# Tuning a nanobody against Treponema dephospho-CoA kinase

Target, dephospho-CoA kinase from Treponema: MILCVTGPMAAGKNAVCRILEERGFIALDADRQVHGAIEKAAPEIIKTFSKEANAQNITLTDKNERINRRELGRLLFTSKDLLAKQERIVYPVIIEETKRFIQKQQEQKKEADIILNATVLYKTPELLRLCKYIIYVDAPKITRIVRALKRDRMPLRQILSRFATQKGLFSEYKKTGVPIIKITNAGSEKKLKSAIKSLSILQ

Starting binder, a 115-residue nanobody: QVQLQESGGGLVQAGGSLRLSCAVSGITVSFASMYWYRQAPGKQRELVAIIGLFGTLIYADSAKGRFTISRDNTKNTVYLQMDNLKPEDTAVYYCNAHADYVDYWGQGTQVTVSS

Folding the sequences together gives this model.
Amino acid sequence: MILCVTGPMAAGKNAVCRILEERGFIALDADRQVHGAIEKAAPEIIKTFSKEANAQNITLTDKNERINRRELGRLLFTSKDLLAKQERIVYPVIIEETKRFIQKQQEQKKEADIILNATVLYKTPELLRLCKYIIYVDAPKITRIVRALKRDRMPLRQILSRFATQKGLFSEYKKTGVPIIKITNAGSEKKLKSAIKSLSILQ
Amino acid sequence: QVQLQESGGGLVQAGGSLRLSCAVSGITVSFASMYWYRQAPGKQRELVAIIGLFGTLIYADSAKGRFTISRDNTKNTVYLQMDNLKPEDTAVYYCNAHADYVDYWGQGTQVTVSS
Repeated sequence: MILCVTGPMAAGKNAVCRILEERGFIALDADRQVHGAIEKAAPEIIKTFSKEANAQNITLTDKNERINRRELGRLLFTSKDLLAKQERIVYPVIIEETKRFIQKQQEQKKEADIILNATVLYKTPELLRLCKYIIYVDAPKITRIVRALKRDRMPLRQILSRFATQKGLFSEYKKTGVPIIKITNAGSEKKLKSAIKSLSILQ
Repeated sequence: QVQLQESGGGLVQAGGSLRLSCAVSGITVSFASMYWYRQAPGKQRELVAIIGLFGTLIYADSAKGRFTISRDNTKNTVYLQMDNLKPEDTAVYYCNAHADYVDYWGQGTQVTVSS
């Protein structure tokens, strides 16, 4: 079966993915993979955005003509219309390559157990419809702040910015109609393992 | 430029052991899903072992209990220890990495197990 594993920053979705991987699931981290999709789409990104980037003194490529993702992000942050254009370019690549990864695993095992580990998989409804369930990993806000400060060594300003951009994340997944299993990761790893082991979908 | 280079293949008698190495450059093995495949003459390529994205070791049924996949992050290298080899294990063995939506393949190394 294919599962979407998602959740806000510092909720512990990677810990859930590790526990599921120990049960035979094979994971794709779509958030880590996105820069490969950007590089595959680089000619179209450059063609589409060079005029707007030049107008804002933003250089879209580095000295090797690879996409500078930080500079691209700066440009896209300025306009919802530019972000929508980029998504129309990049999401088809993400969909095709994620399906290719799934097919690769299914060629080895007919009903391969697969995790799509992603924050914003709801933005690719075609991929989300392949998932039987959404595992939404959450934790209390205070717990997530402490984890981000101490374990991830993230500055507080960056933490608050990320929390603001992730407002309504659960609501976006509820809108999709895919069944959601909410897991609260507020305690020990032992408790988390027990909660996952008891999930009826894994029986 | 990403490159995967297998080594350690050769001829071995049944019951023997070999250790395959996959030296990787251009990506970091700890950030990729790493695979060993094999292909015997006239057959399709089949999975042997995986190091999952979160470090979990996964084996095909044909490899369980005899083969061990591992990695050395300081050398950026993945290994396949093959023990109690059988003639049926004769194949070209391929290292594969999945990173950045790309599947990278090595050239393969021949393993031949004589009876």

The site was a mostly helical surface with a stretch of strand at target I26 to D29. The nanobody's CDR2 sat around target E21 and that strand, while CDR3 reached target Q33, A37 and the helix from I94 to K104. CDR1 and framework residues met the same helix at K104, Q105 and Q108.

Numbering runs sequentially along each chain, with no antibody scheme, and every change is in the binder. All structures here were modeled, so each effect on binding is an estimate that no experiment has checked. Each mutant was made from, and compared with, the reference: the best design so far, initially the starting nanobody.

## 1. T56D and Y101N

With T56D and Y101N, computed binding went down sharply. Binder T56 had hydrogen-bonded to target E21, and binder Y101 had lain against target Q33, A37, I94, E97 and T98. The mutant could not be placed reliably. An acid beside E21 and the loss of a large ring were both plausible causes.

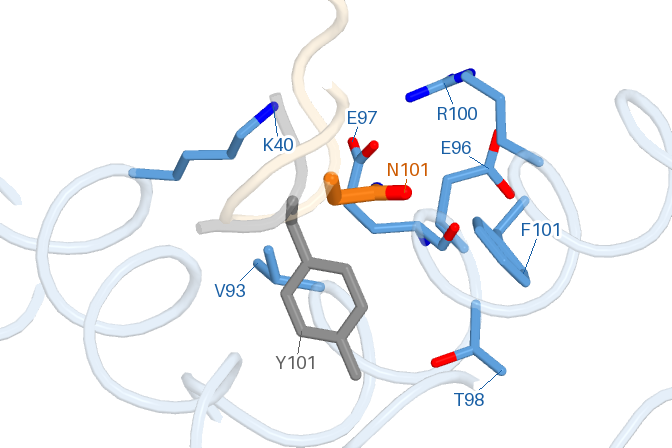
Y101N overlaid on the reference pose near target K40, E97 and T98, with the old side chain gray, the new one orange and target residues blue. Only one of the repeated predictions is pictured each time, with dashes for its possible hydrogen bonds; a bond that most other predictions lack is treated as absent in the text.

## 2. Y101F

Y101F alone sent computed binding down. The change removed only the hydroxyl from a tyrosine that had hydrogen-bonded to target T98. That suggests the bond helped seat the ring, although the mutant's pose was too uncertain to confirm it.

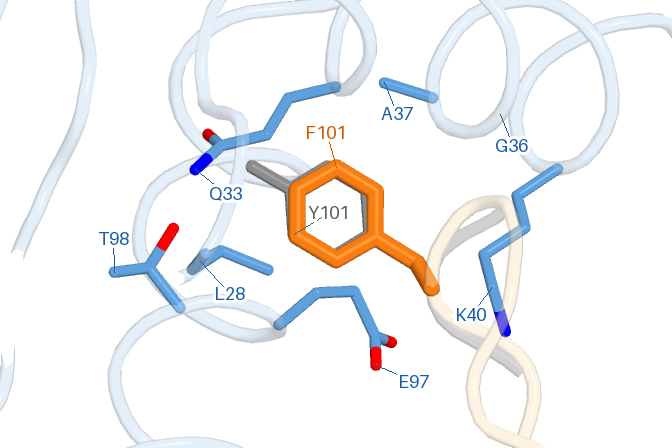
Y101F among target Q33, A37, E97 and T98.

## 3. Y35E and Y101P

Computed binding fell steeply for Y35E with Y101P. Binder Y35 had rested against target K104 and hydrogen-bonded to Q105. Both changes removed an aromatic contact, and proline may also have distorted the backbone where binder Y101 bonded to target Q33. No dependable pose emerged to distinguish these explanations.

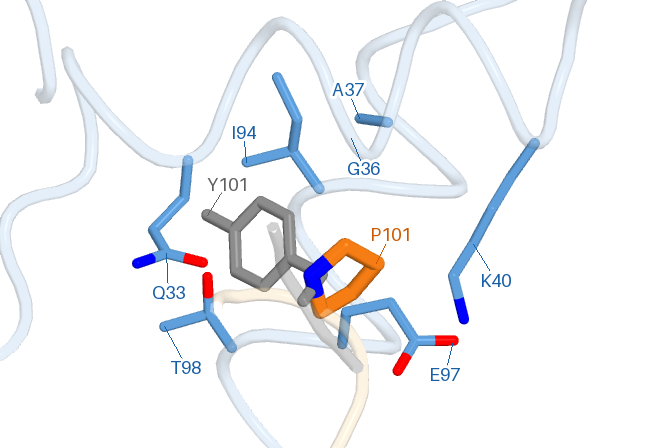
Y101P overlaid on the reference pose beside target Q33, I94 and T98.

## 4. L53I and F54I

Pairing L53I with F54I drove computed binding far down. In the reference, binder L53 touched target D29, and binder F54 spread across target N14, C17, R18, E21 and A27. The mutant's placement was unresolved. Isoleucine is still hydrophobic, but it branches near the backbone and has no flat face, so shape may have been the problem.

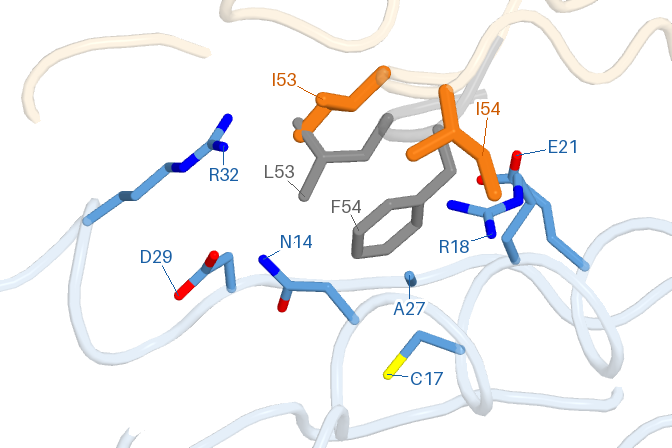
L53I and F54I overlaid on the reference pose near target C17, R18, E21 and D29.

## 5. L53Y and Y101S

The mutant carrying L53Y and Y101S showed a large drop in computed binding. It put a bulkier residue where binder L53 had met target D29, and a tiny one where binder Y101 had spanned neighboring target helices. Serine seems unlikely to cover that surface, but there was no trustworthy pose and either change could have contributed.

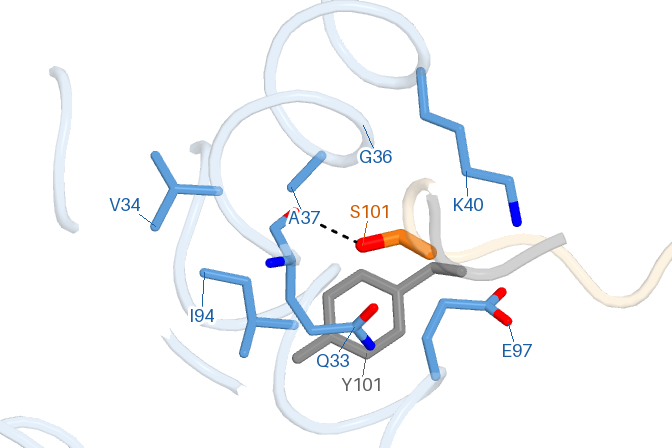
Y101S with target Q33, A37, I94 and E97.

## 6. T56V and V102A

T56V together with V102A lowered computed binding greatly. Valine resembles threonine in shape but cannot make its side-chain hydrogen bond to target E21. Binder V102 had only grazed target K40. With no reliable placement for the mutant, the contacts did not account for so large a loss.

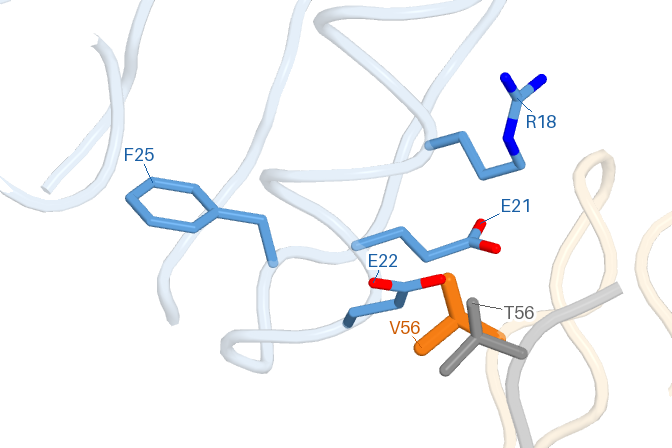
T56V overlaid on the reference pose next to target R18, E21 and E22.

## 7. Y35R, G52H, A99V and D100G

Computed binding went far down with Y35R, G52H, A99V and D100G. Arginine brought a positive charge to the position facing target K104. Binder G52 and A99, which had skimmed target E21 and Q33 respectively, both grew, and glycine may have loosened the backbone where binder D100 bonded to Q33. These remained guesses, since the pose was uncertain.

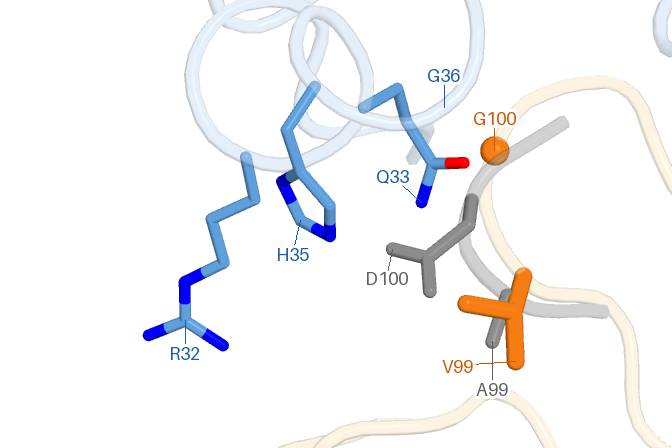
A99V and D100G overlaid on the reference pose by target R32, Q33, H35 and G36.

## 8. I58L, H98Y, A99Q and V102R

With I58L, H98Y, A99Q and V102R, computed binding went up, and this mutant became the reference. Binder H98 had leaned on target F101. Tyrosine kept that contact, reached target L28 and K104, and hydrogen-bonded to the backbone of E97. Binder L58 and R102 made fuller contact with target I26 and K40 respectively, while binder Q99 stayed peripheral.

Elsewhere, binder Y37 gained hydrogen bonds to target K104 and Q108, and binder F54 lost touch with target A27. A larger ring covering the hydrophobic L28 and F101 patch is an attractive explanation, but H98Y was never tested alone.

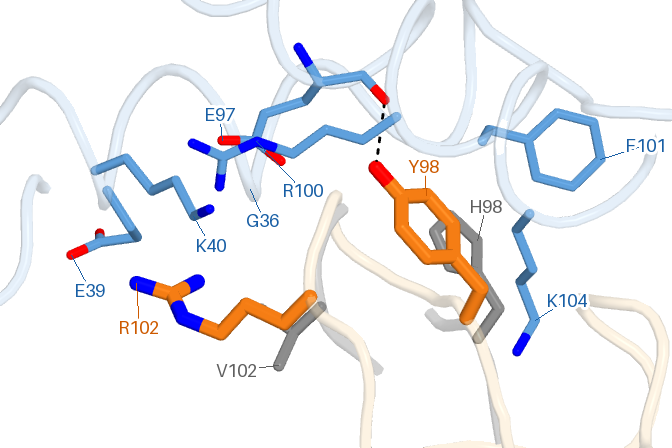
H98Y and V102R with target K40, E97, F101 and K104.

## 9. L58I

The reversion L58I raised computed binding and was carried forward. Leucine had sat against target I26, whereas isoleucine only brushed it, so the contacts did not explain the gain. The result suggests that the previous mutant owed its advantage to its CDR3 changes.

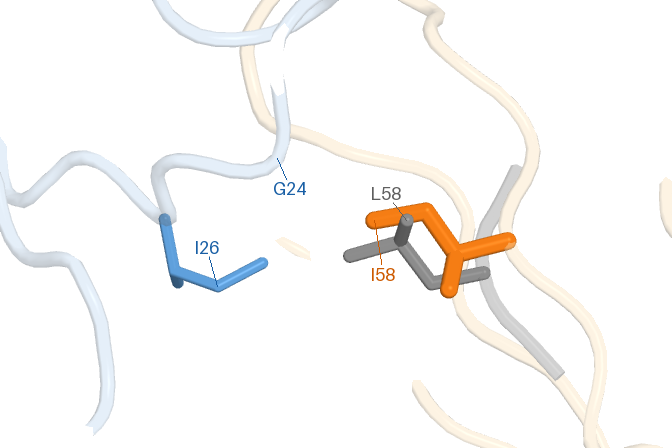
L58I beside target G24 and I26.

## 10. S33L, F54I, N96D and Y101R

Combining S33L, F54I, N96D and Y101R brought computed binding down heavily. The nanobody was modeled in a different pose. Binder residue 54 left the target E21 region for E87, V90 and I94, and binder L33 met target L83 and A84. Binder residue 96 exchanged a hydrogen bond to target K104 for a salt bridge to K80, while binder R101 hardly reached target D81. Removing both rings may have cost the nanobody its hold on the original site.

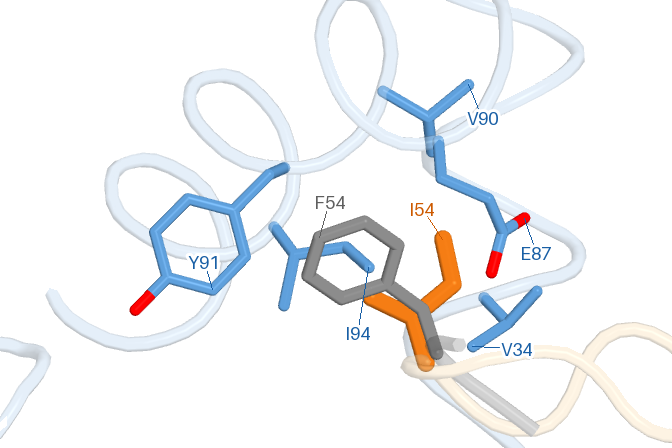
F54I near target E87, V90 and I94, with the reference binder overlaid on the new pose.

## 11. T56G and Q99A

Computed binding rose with T56G and Q99A, and both entered the reference. Binder G56 kept the backbone hydrogen bond to target E21 while giving up threonine's side-chain contacts. Residue 99 remained at the fringe of target Q33.

Binder L53 and F54 regained contact with target D29 and A27 respectively, although binder Y98 lost its bond to target E97 and binder R102 eased off target K40. Glycine may have let CDR2 settle better, but the two changes were not separated. Threonine's hydroxyl was evidently dispensable here, so its loss alone is a weak explanation for mutants 1 and 6.

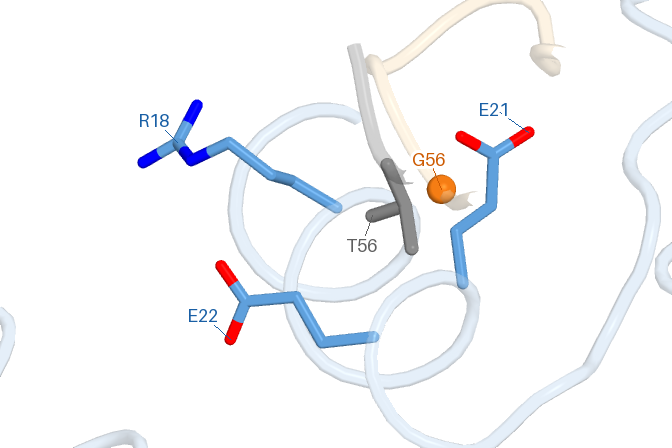
T56G beside target R18, E21 and E22.

## 12. S30T, L53G, D100S and Y101I

S30T, L53G, D100S and Y101I together cut computed binding severely. Binder G53 lost leucine's contact with target D29 and the backbone bond to E21, and binder residue 30 lost its faint touch on target R32. In CDR3, neither S100 nor I101 kept its backbone bond to target Q33, and isoleucine missed target A37, I94 and T98. Binder Y98 recovered its bond to target E97, apparently too little to offset losses in both loops.

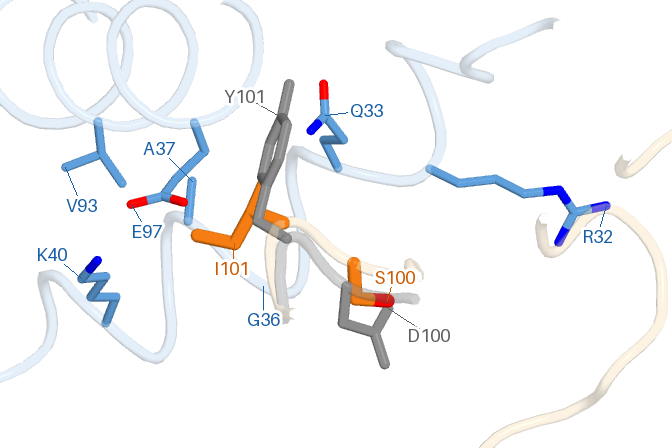
D100S and Y101I with target Q33, G36, K40 and E97.

## 13. L53F and D103Y

For L53F with D103Y, computed binding went down a long way. Binder F53 kept leucine's contacts and added target R32, and other CDR2 residues gained contacts too. Binder Y103 lay against target K104 and hydrogen-bonded to Q105, but aspartate's salt bridge to K104 was gone.

Binder Y35 also lost its contacts with those two target residues, and binder Y37 lost its bond to K104. Disruption around this lysine probably outweighed the extra packing.

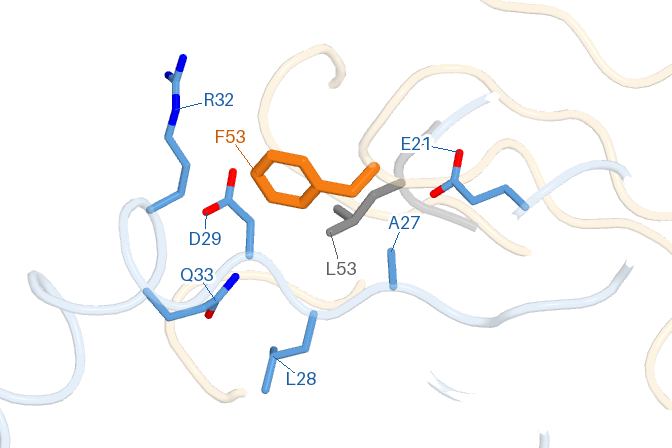
L53F near target E21, D29 and R32.

## 14. F54H and Y101H

F54H plus Y101H produced a steep fall in computed binding. No convincing pose was found. Histidine is aromatic, but it is smaller and more polar than the residues it replaced. It may have been a poor match for target C17 and A27 at one position, or A37 and I94 at the other.

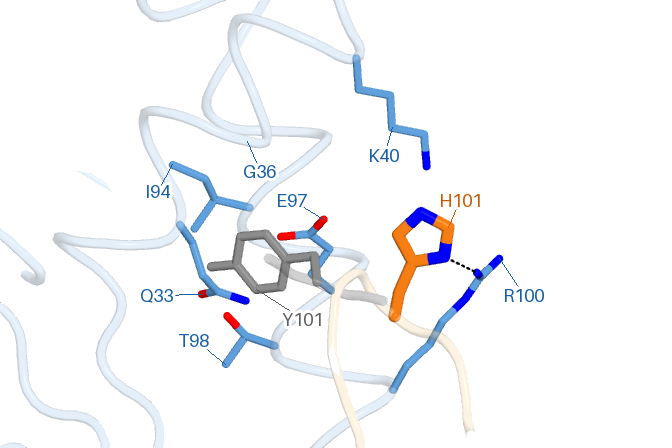
Y101H among target Q33, I94, E97 and T98.

## 15. S30G, F54Y, D100S and Y101F

Computed binding went down with S30G, F54Y, D100S and Y101F. Binder Y54 retained phenylalanine's contacts and added hydrogen bonds to target D29 and N117. Binder G30 stayed marginal, and binder S100 kept the backbone bond to target Q33.

Binder F101 picked up target L28 but lost both packing and hydrogen bonding with T98. That fits the decline in mutant 2, and leaves open whether F54Y would help alone.

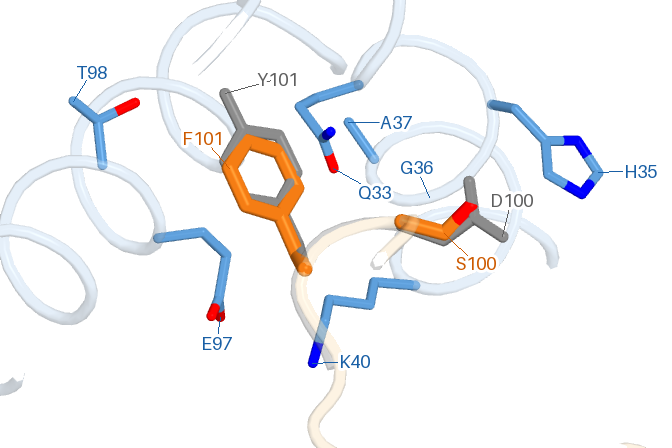
D100S and Y101F with target Q33, A37, E97 and T98.

## 16. Y35S

On its own, Y35S lowered computed binding. Tyrosine had engaged target K104 and Q105, whereas serine made no lasting contact. Binder Y37 and N96 also lost their hydrogen bonds to K104, and Y37 no longer lay against target Q108. The tyrosine therefore seemed to support its neighbors' contacts as well as its own.

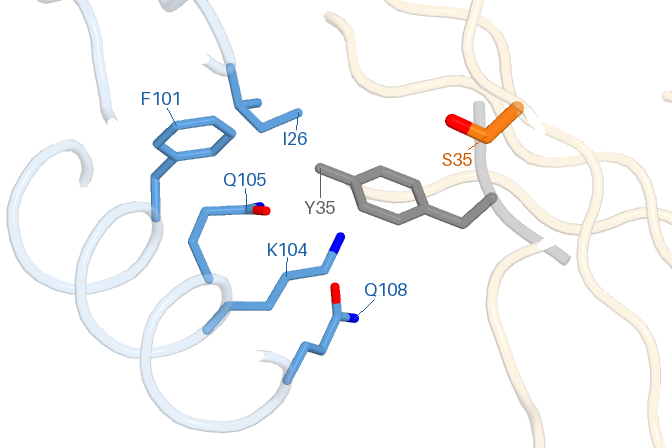
Y35S near target F101, K104, Q105 and Q108.

## The best design and what the predictions favor

Mutant 11 was the best overall, differing from the start by T56G, H98Y and V102R. Its computed binding was far above the starting nanobody's, and its interface was predicted with confidence.

Final sequence: QVQLQESGGGLVQAGGSLRLSCAVSGITVSFASMYWYRQAPGKQRELVAIIGLFGGLIYADSAKGRFTISRDNTKNTVYLQMDNLKPEDTAVYYCNAYADYRDYWGQGTQVTVSS

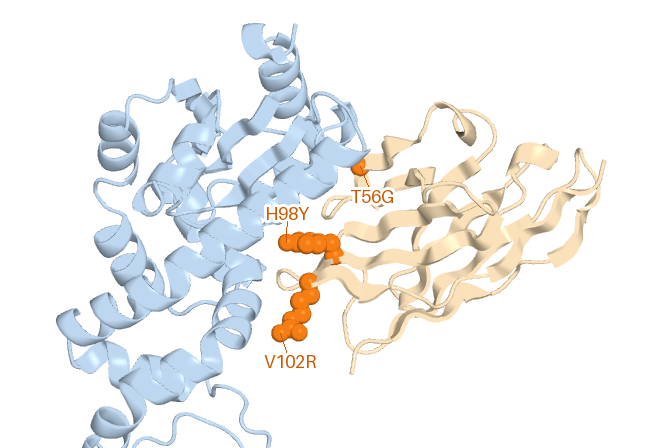
The whole final complex, with the target pale blue, the binder pale orange and the side chains that differ from the start as orange spheres.

In CDR3, the predictions favor tyrosine at binder 101, with its ring between the target's Q33 and I94 helices and a hydrogen bond to T98. Every mutant that replaced it fared worse, even with phenylalanine as the only change. Binder Y98 covered target L28 and F101, though it shared its gain with R102. That arginine ended up close to the like charge of target K40, so its value is uncertain.

In CDR2, the favored arrangement has the backbone of binder 53 to 56 hydrogen-bonding to target E21, with leucine at 53, a broad ring at 54 and glycine at 56. These preferences are less firmly established, because those positions changed only in combination.

Around target K104, Q105 and Q108, the predictions favor keeping binder Y35, Y37, N96 and D103, which supply aromatic packing, hydrogen bonds and a negative charge for the lysine. Of these, only Y35 was tested alone. Overall, the models argue against shrinking the rings at binder 35, 54 and 101, and against trading the K104 network for extra contact elsewhere.